The target was the DUF4404 family protein from Actinomadura geliboluensis.

Target sequence (residues cited without a prefix): MVENFNFHGQTTFINRPVDTVIQDFQNTHSALAGQEHLAELLRLVLSSADLPDEDKEEAANVIQGVAVDLDRAEPDQAAAKTKLEMLRTGLAQAADIAGPASTILASILGALGA

Starting antibody Fv (heavy chain H: and light chain L:, each numbered sequentially): VH: QVQLQQSGADLVRPGASVKLSCTASGFTFVFGQMHWVKQRPEQGLEWIGRIDIFDGDTKYAPKFQDKATLTADTSSNTAYLQLSSLTSEDTAVYYCGRGSIIRSWGQGTTLTVSS VL: DIVMTQSQKLMSTSVGDRVSITCKASQIVNNRVAWYQQKPGQSPKPLIYLASNRNTGVPDRFTGSGSGTDFTLTINNVQSDDLADYFCLQLNSEPYTFGAGTKLELK

The predicted pose of the binder on its target:
């Protein structure tokens, strides 16, 4: 039994190796179509030199929230879209990742609107 | 460096209203929540409420539902706590705290309500 | 409302001791508990988040443990700088609620 499976609150991301966090995310959402785009966004956030750690933690939690919203039996696309727009607004201010993050977010939002 | 800078101490009369401010720097203001906490020596720390910065959604503790109004201005990276119909019970130090797990705190604003 | 009970209001200790400060929730709060240190005239300083994770800059002699309803902040090798008030906070269910605090003082 995995101890972190019993947590119902937010999961910490900052004090863990990035590759481990990404692996856990991909395993948890292995059936979600398009989860590799969310995983790449999560990697950009956690690897940013321009985001302070508190922003990394908050943004990572929002990305996980998108995956949870979309991975429901009845996906909550409205809630996911709101979180994605928050990420678009907030990550535009992180110079080192703003370009790649915008590209990934546009792809995810387009897939939801198509 | 993440910082929350609160407005200075205030002395007000009973029945008035006051608006306390909390200005954020060193992080992305739209991520997460801003919380407000009241502290009195004999009553300890009391959570007033929080505002979700991106969409303006608010939640208040029942005790503060008719006392406090939380707002935010994303253009100035500033969150506000408005307290109405002030009484001596509102004399306290007020803190802002950032994030879903409240890891950053402002320095506090002392409010004195004196007749 | 969830009541967070810190049963000891005052604990006397000596430099070098190990101290455990407890906090009990009236309902399950999972791991969503934080611990704060506060010295006179200062704002609360975050120590522990999500029950067991140290905030940046917090010495490793501070450890948090517990889940569900029973939580403990342990200070190993107490230093004079650790003499302060300590509060728990539950962040599981709104309204969020603080413990009443435990004051740590020198014998």
């Amino acid at each position: 039994m995995v101890e972190n499976f019993n947590f119902h609150g937010q999961t910490t991301f900052i004090n863990r190796p990035v590759d481990t966090v990404i692996q856990d995310f991909q395993n948890t959402h292995s059936a979600l179509a398009g989860q590799e785009h969310l995983a790449e966004l999560l990697r950009l956030v956690l690897s940013s030199a321009d985001l302070p750690d508190e922003d990394k933690e908050e943004a990572a939690n929002v990305i996980q929230g998108v995956a949870v919203d979309l991975d429901r039996a009845e996906p909550d696309q409205a809630a996911a879209k709101t979180k994605l727009e928050m990420l678009r607004t907030g990550l535009a201010q992180a110079a080192d990742i703003a370009g790649p993050a915008s590209t990934i977010l546009a792809s995810i939002l387009g897939a939801l609107g198509a | 460096q993440v910082q929350l800078q609160q407005s200075g101490a205030d002395l007000v009369r009973p029945g008035a209203s006051v608006k306390l401010s909390c200005t954020a720097s060193g992080f992305t203001f739209v991520f997460g929540q801003m919380h407000w906490v009241k502290q009195r020596p004999e009553q300890g720390l009391e959570w007033i409420g929080r505002i979700d910065i991106f969409d303006g959604d608010t939640k208040y503790a029942p005790k503060f539902q008719d006392k406090a109004t939380l707002t935010a201005d994303t253009s100035s990276n500033t969150a506000y706590l408005q307290l109405s119909s002030l009484t001596s019970e509102d004399t306290a130090v007020y803190y802002c705290g950032r994030g879903s797990i409240i890891r950053s705190w402002g320095q506090g604003t002392t409010l004195t309500v004196s007749s | 409302d969830i009541v967070m009970t810190q049963s000891q209001k005052l604990m006397s200790t000596s430099v070098g001791d190990r101290v455990s400060i407890t906090c009990k929730a009236s309902q399950i709060v999972n791991n969503r508990v934080a611990w704060y240190q506060q010295k006179p005239g200062q704002s609360p300083k975050p120590l522990i988040y999500l029950a067991s994770n140290r905030n940046t800059g917090v010495p490793d002699r501070f450890t948090g443990s517990g889940s569900g309803t029973d939580f403990t902040l342990t200070i190993n090798n107490v230093q004079s700088d650790d003499l302060a008030d300590y509060f728990c906070l539950q962040l599981n269910s709104e309204p969020y609620t603080f413990g009443a605090g435990t004051k740590l003082e020198l014998k």

All structures and binding outcomes described here came from computational prediction and were not measured.

## Design 1

H:V30F/L:N31D/L:R54K was predicted to be strongly destabilizing for binding. The variant could not be placed reliably on the target. In the starting design, H:V30 in CDR-H1 lay against helical T89, while L:N31 only grazed G9 and Q10, and L:R54 grazed N15. Phenylalanine may have been too bulky beside T89, but its effect was not isolated. The starting design remained the incumbent.

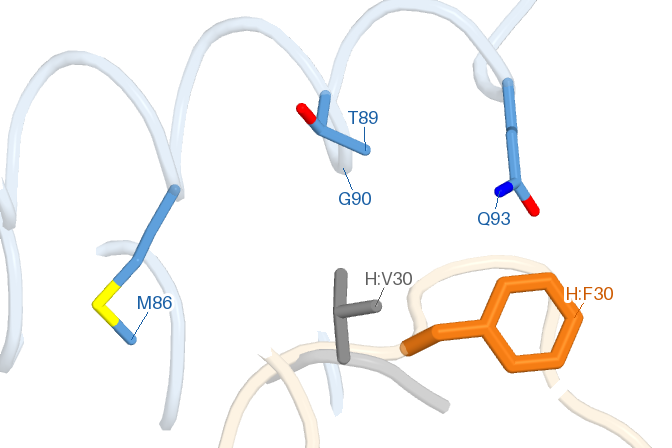
H:V30F near M86, T89, G90 and Q93, with the old side chain in gray, the new one in orange and target residues in blue. In every panel, a dashed line is a polar contact in that particular model; the description keeps to bonds found in a majority of the models.

## Design 2

Following H:R103E/L:N31D/L:R32K, the complex showed severely impaired predicted binding and had no dependable pose. H:R103 in CDR-H3 had been close to E54 and E57, where a glutamate could plausibly be repelled. The two CDR-L1 residues had only brushed G9 and Q10. None of the substitutions was kept.

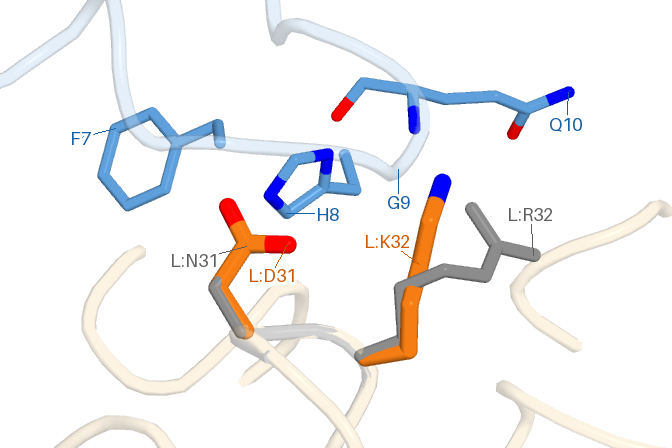
L:R32K and L:N31D near F7, H8, G9 and Q10, with the variant laid onto the earlier pose.

## Design 3

This design carried H:T28I/H:F54Y/L:N92Y. It was predicted to help binding and became the incumbent. In CDR-H1, isoleucine gave up threonine's side-chain hydrogen bond to D55 but kept the backbone bond, and packing extended from G90 to L51, D55 and Q93. H:Y54 in CDR-H2 stayed on E85 and M86 and exchanged T82 for T89. Position L:92 made no lasting contact before or after. Broader nonpolar packing at H:28 was a plausible, though unconfirmed, source of the gain.

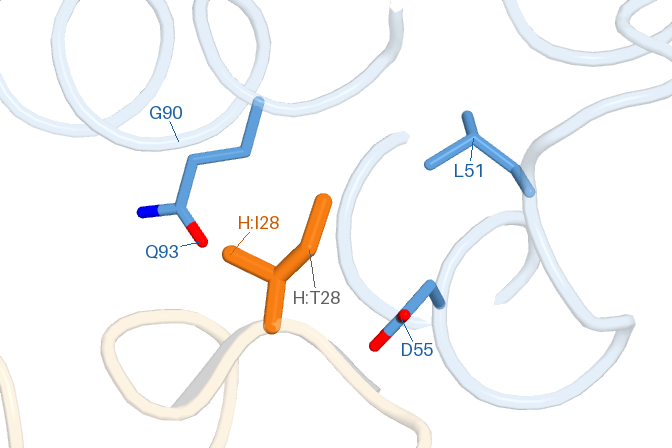
H:T28I with L51, D55, G90 and Q93.

## Design 4

With H:Y54K/H:R98H/H:G99P in place, the binder was predicted to fall far short of the incumbent, which was retained. No reliable pose emerged. The substitutions removed the ring lying on E85, M86 and T89, along with the CDR-H3 arginine that formed salt bridges with E54 and D55. Histidine is shorter and mostly uncharged, and proline may have constrained the loop near E58. Any of these changes could have been responsible.

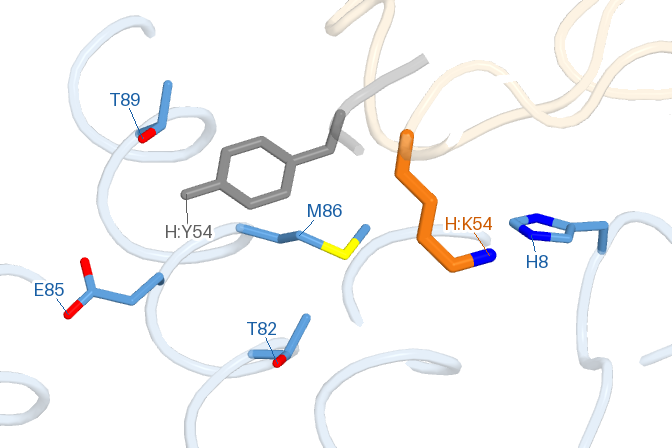
H:Y54K near T82, E85, M86 and T89.

## Design 5

The verdict on H:F31I/L:N31D was a predicted stabilization of binding, and both substitutions were carried forward. H:F31 had spanned two helical segments, touching D55 and A59 on one and M86, L87, G90 and L91 on the other. Isoleucine kept A59, G90 and L91 and added E58, while H:R103 gained a salt bridge with E57. L:D31 lost asparagine's packing on G9 and Q10 and its hydrogen bond to the Q10 backbone. The smaller, branched side chain at H:31 may have fitted better between the helices. The result also suggested that L:N31D alone did not explain designs 1 and 2.

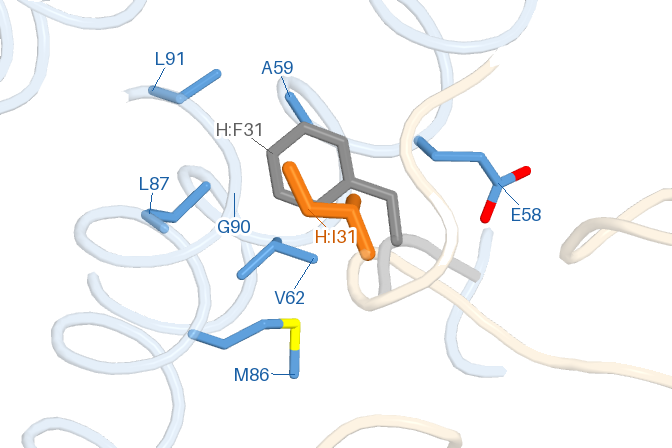
H:F31I among E58, A59, M86, L87, G90 and L91.

## Design 6

After H:S100N/L:D31A, predicted binding was essentially unchanged, and the incumbent stood. In CDR-H3, asparagine preserved the backbone hydrogen bond to E58 but traded serine's side-chain bond for packing against N61. The backbone interaction therefore seemed more important than the choice between these small polar residues. Neither residue at L:31 engaged the target steadily.

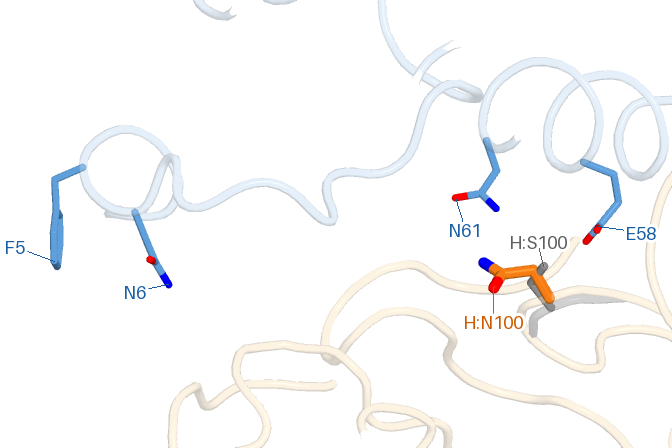
H:S100N beside E58 and N61.

## Design 7

Next came H:G99Y/H:R103N/H:S104K, all in CDR-H3. The combination was predicted to hurt binding badly and was discarded. H:N103 lost arginine's packing on E54 and salt bridge with E57, and H:K104 only skimmed E54, to which serine had been hydrogen-bonded. Tyrosine found no stable contact where glycine had sat close to E54 and E58. The loop appeared to have loosened its hold on the acidic helix.

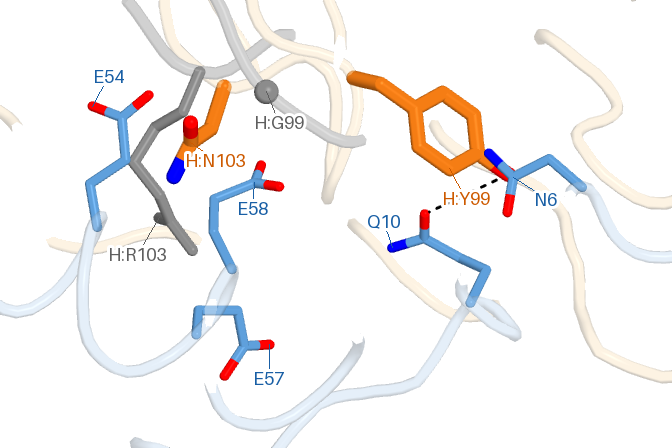
H:G99Y and H:R103N near E54, E57 and E58.

## Design 8

Carrying L:Y49F/L:Y96D, the binder appeared to match the incumbent in predicted binding and did not replace it. Removing the hydroxyl from framework residue L:Y49 eliminated a hydrogen bond to N15, which seemed dispensable. Position L:96 in CDR-L3 had no consistent target contact as either residue.

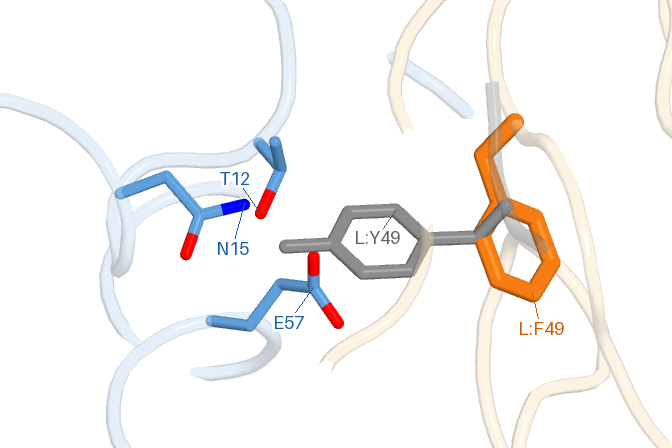
L:Y49F near T12, N15 and E57.

## Design 9

H:D52N/H:I101T/H:R103L was computed to be stabilizing for binding, making this design the incumbent. H:L103 still packed against E54 but could not form the salt bridge with E57, and H:T101 lost isoleucine's contact with E57. Position H:52 in CDR-H2 had no steady contact in either form.

The pose shifted, however. H:Y54 left T82 for V62 and K83, H:D55 formed a salt bridge with K83, and H:I31 moved off G90 and L91. The gain may have come from this reseating of CDR-H2, although the contacts did not reveal which substitution caused it.

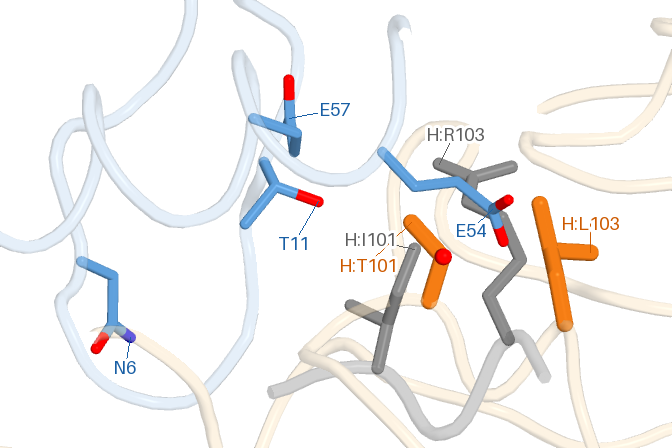
H:R103L and H:I101T near N6, T11, E54 and E57.

## Design 10

Following H:F27G/L:D31E/L:R32T, modelled binding was greatly impaired, and the design was dropped. L:T32 lost arginine's packing on loop residue Q10, while L:31 remained out of steady contact. H:F27 had only brushed D55, but its ring may have supported the shape of CDR-H1. The pose moved, and despite new packing on L51, E54 and G90, CDR-H2 lost its contacts with V62 and K83, including the salt bridge.

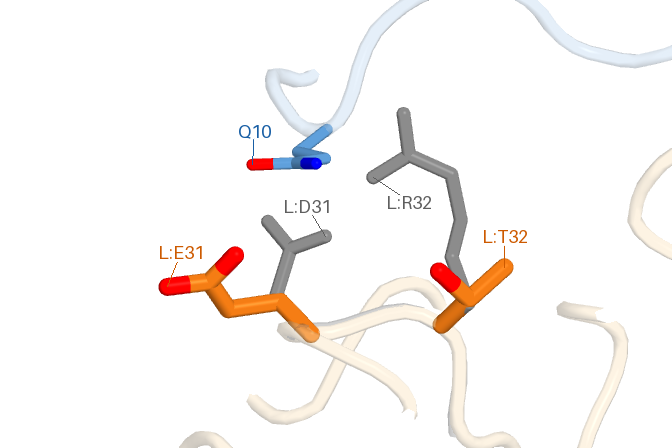
L:R32T and L:D31E near Q10, with the old binder laid onto the new pose.

## Design 11

This variant introduced H:L103R/L:Y92T. It made little difference to predicted binding and was not adopted. Arginine kept the packing on E54 and restored the salt bridge with E57, and other heavy-chain residues gained hydrogen bonds to E54, E57 and E58. Meanwhile, L:T92 lost tyrosine's glancing contacts with the N-terminal loop, L:R32 left Q10, and H:R98 stopped packing on E54. Unless these effects cancelled, leucine and arginine served about equally well at H:103.

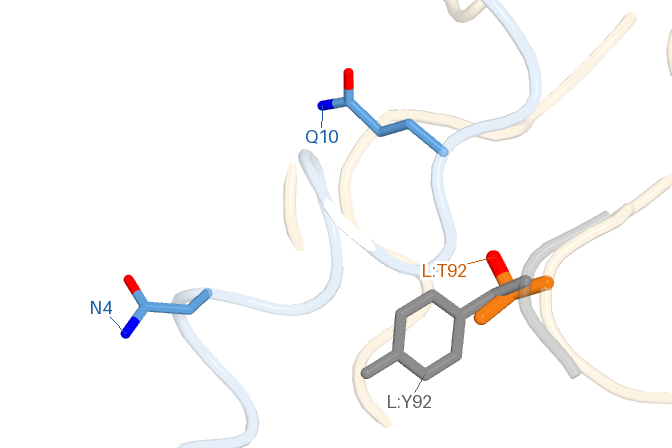
L:Y92T near N4 and Q10.

## Design 12

With H:I31F/H:Y54F restoring both original phenylalanines, the binder was expected to underperform the incumbent by a wide margin, and it was rejected. H:F31 added M86, G90 and L91 to isoleucine's contacts with A59 and L87. However, the pose shifted, H:F54 kept M86 but lost V62 and K83, and the salt bridge between H:D55 and K83 broke. Wider contact at H:31 thus did not ensure a better predicted fit. The larger ring, the missing hydroxyl at H:54, or both may have unseated CDR-H2.

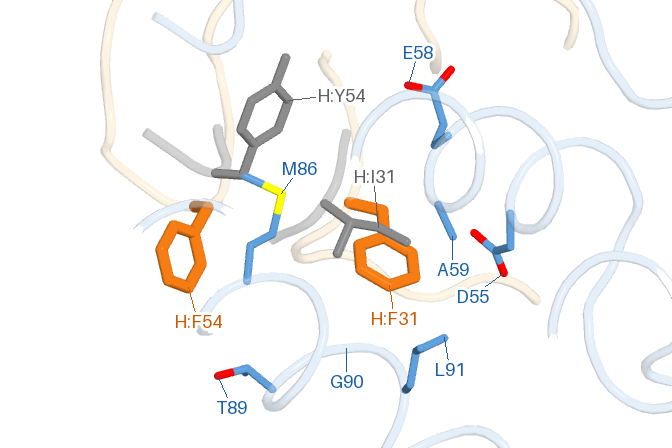
H:I31F and H:Y54F near D55, A59, M86, G90 and L91.

## Design 13

The assessment of H:F27L/H:G99S/L:Y96F was a large predicted destabilization, so the incumbent stayed. H:L27 grazed D55 as phenylalanine had, and L:F96 made only faint contact with Q10. H:S99 packed against E58, which glycine had merely approached. The pose changed, breaking the salt bridges from H:R98 to E54 and D55 and from H:D55 to K83. Together with designs 4 and 7, this suggested that H:99 needed glycine's small size or flexibility, although it was never varied alone.

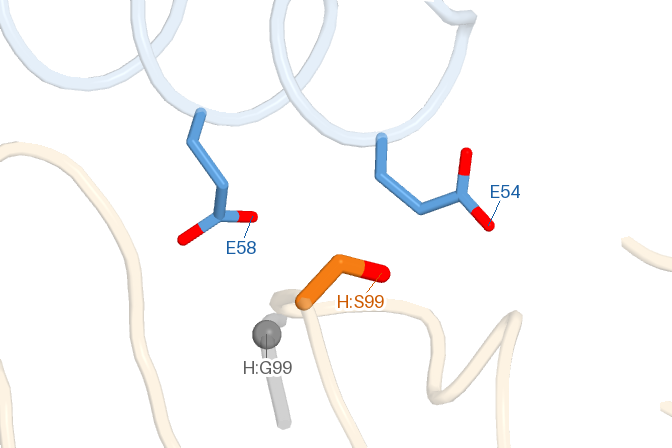
H:G99S beside E54 and E58.

## Design 14

After H:I28K/L:Y92N/L:E94S, the complex showed much weaker predicted binding, and the substitutions were set aside. H:K28 retained the backbone hydrogen bond to D55 but lost isoleucine's packing on D55, G90 and Q93. In the altered pose, H:F29 moved onto D55, A59 and G90, and H:I31 left A59. The CDR-L3 positions had marginal contacts at most, which pointed to lysine as a poor substitute for compact nonpolar packing, despite the nearby negative charge.

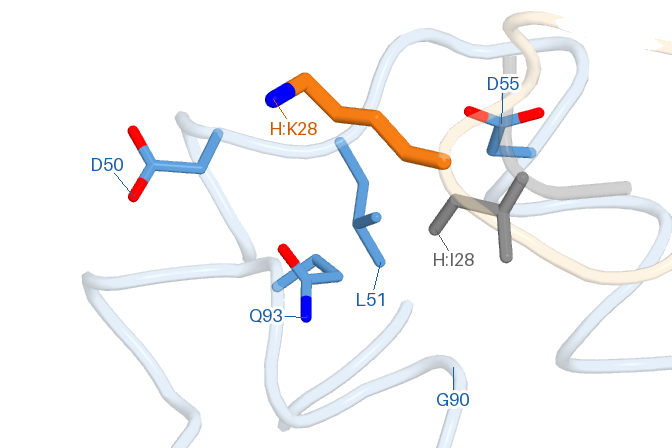
H:I28K near D50, L51, D55, G90 and Q93.

## Design 15

The substitutions examined here were H:I31R/L:Y92L. They were predicted to hurt binding severely and were not retained. Arginine made no stable contact where isoleucine had rested on A59 and L87, probably because a long, charged side chain did not suit that nonpolar site. CDR-H1 rearranged, with H:F27 and H:F29 making new contacts as H:I28 lost its hold on D55 and G90. L:L92, like tyrosine, only brushed the N-terminal loop.

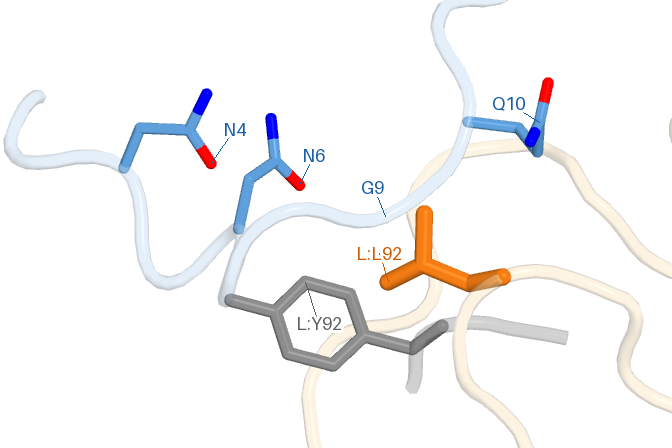
L:Y92L near N4, N6, G9 and Q10.

## Design 16

With H:S104G/L:Y92E/L:Y96K in place, the binder was modelled as roughly equal to the incumbent, which was kept. H:G104 lost only a weak contact with E54, L:E92 merely grazed H8, and L:96 still had no steady partner. These peripheral positions seemed to tolerate considerable changes in size or charge.

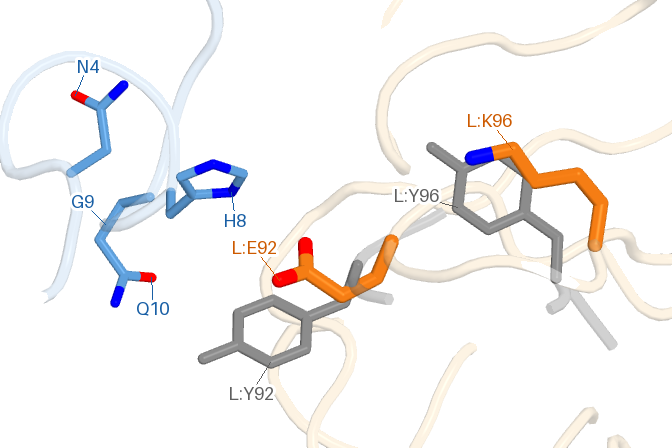
L:Y92E and L:Y96K near N4, H8, G9 and Q10.

## Design 17

H:I28D/L:Y96H was predicted to be highly destabilizing for binding and was rejected. H:D28 formed a backbone hydrogen bond to Q93 but lost the one to D55, along with isoleucine's packing. H:I31 also left A59, and new light-chain contacts with T12 and I14 did not compensate. Because L:96 again made no steady contact, the likelier cause was the aspartate, which replaced a nonpolar side chain with a negative charge beside the target's D55.

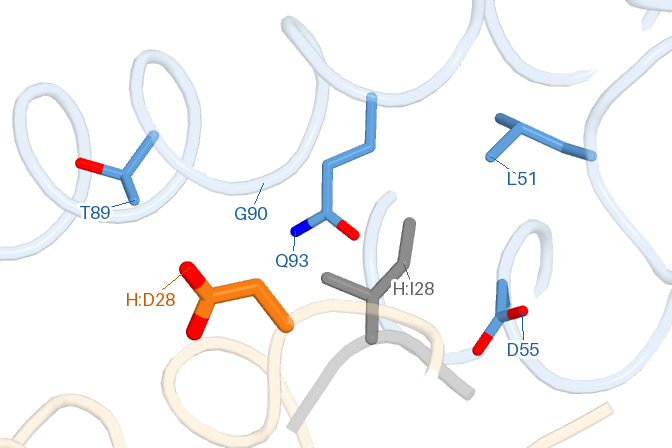
H:I28D near L51, D55, G90 and Q93.

## Best design and target preferences

Design 9 was the best overall, with a confidently modelled interface and far better predicted binding than the starting design. It carried H:T28I/H:F31I/H:D52N/H:F54Y/H:I101T/H:R103L/L:N31D/L:N92Y.

Final sequence: VH: QVQLQQSGADLVRPGASVKLSCTASGFIFVIGQMHWVKQRPEQGLEWIGRINIYDGDTKYAPKFQDKATLTADTSSNTAYLQLSSLTSEDTAVYYCGRGSTILSWGQGTTLTVSS VL: DIVMTQSQKLMSTSVGDRVSITCKASQIVNDRVAWYQQKPGQSPKPLIYLASNRNTGVPDRFTGSGSGTDFTLTINNVQSDDLADYFCLQLYSEPYTFGAGTKLELK

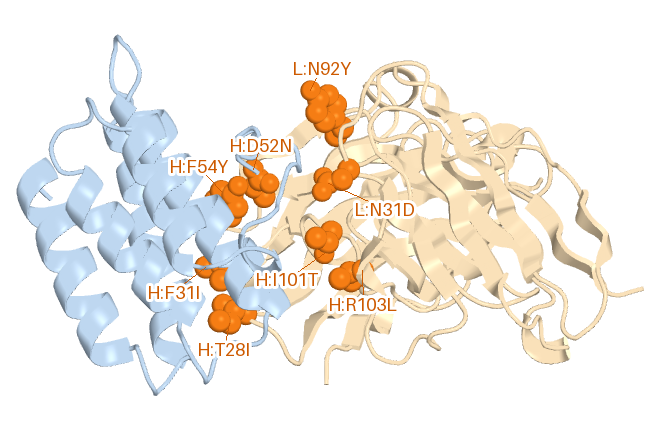
The final complex, with the target in pale blue, the binder in pale orange and side chains that differ from the start as orange spheres.

The predictions favored an interface carried by the heavy chain on the target's helices, although every design changed several positions at once. CDR-H1 did best with compact nonpolar side chains: H:I28 on D55, G90 and Q93, with a backbone hydrogen bond to D55; H:V30 on M86 and T89; and H:I31 on A59 and L87. In CDR-H2, the preferred pose placed tyrosine at H:54 against V62, K83 and M86, and paired aspartate at H:55 with K83.

The acidic helix was best met by H:R98 bridging to E54 and D55, glycine at H:99, a small polar residue at H:100 hydrogen-bonding to E58, and leucine or arginine at H:103 against E54. The light chain contributed modestly, through L:R32 on Q10 and L:L50 on T12, while L:31, L:92 and L:96 appeared permissive.

The predictions argued against charged residues at H:28 or H:31, phenylalanine at H:30 or H:31, glutamate at H:103, and replacement of H:F27, H:Y54, H:R98 or H:G99. They also disfavored new contacts gained at the expense of the salt bridges to E54, D55 and K83.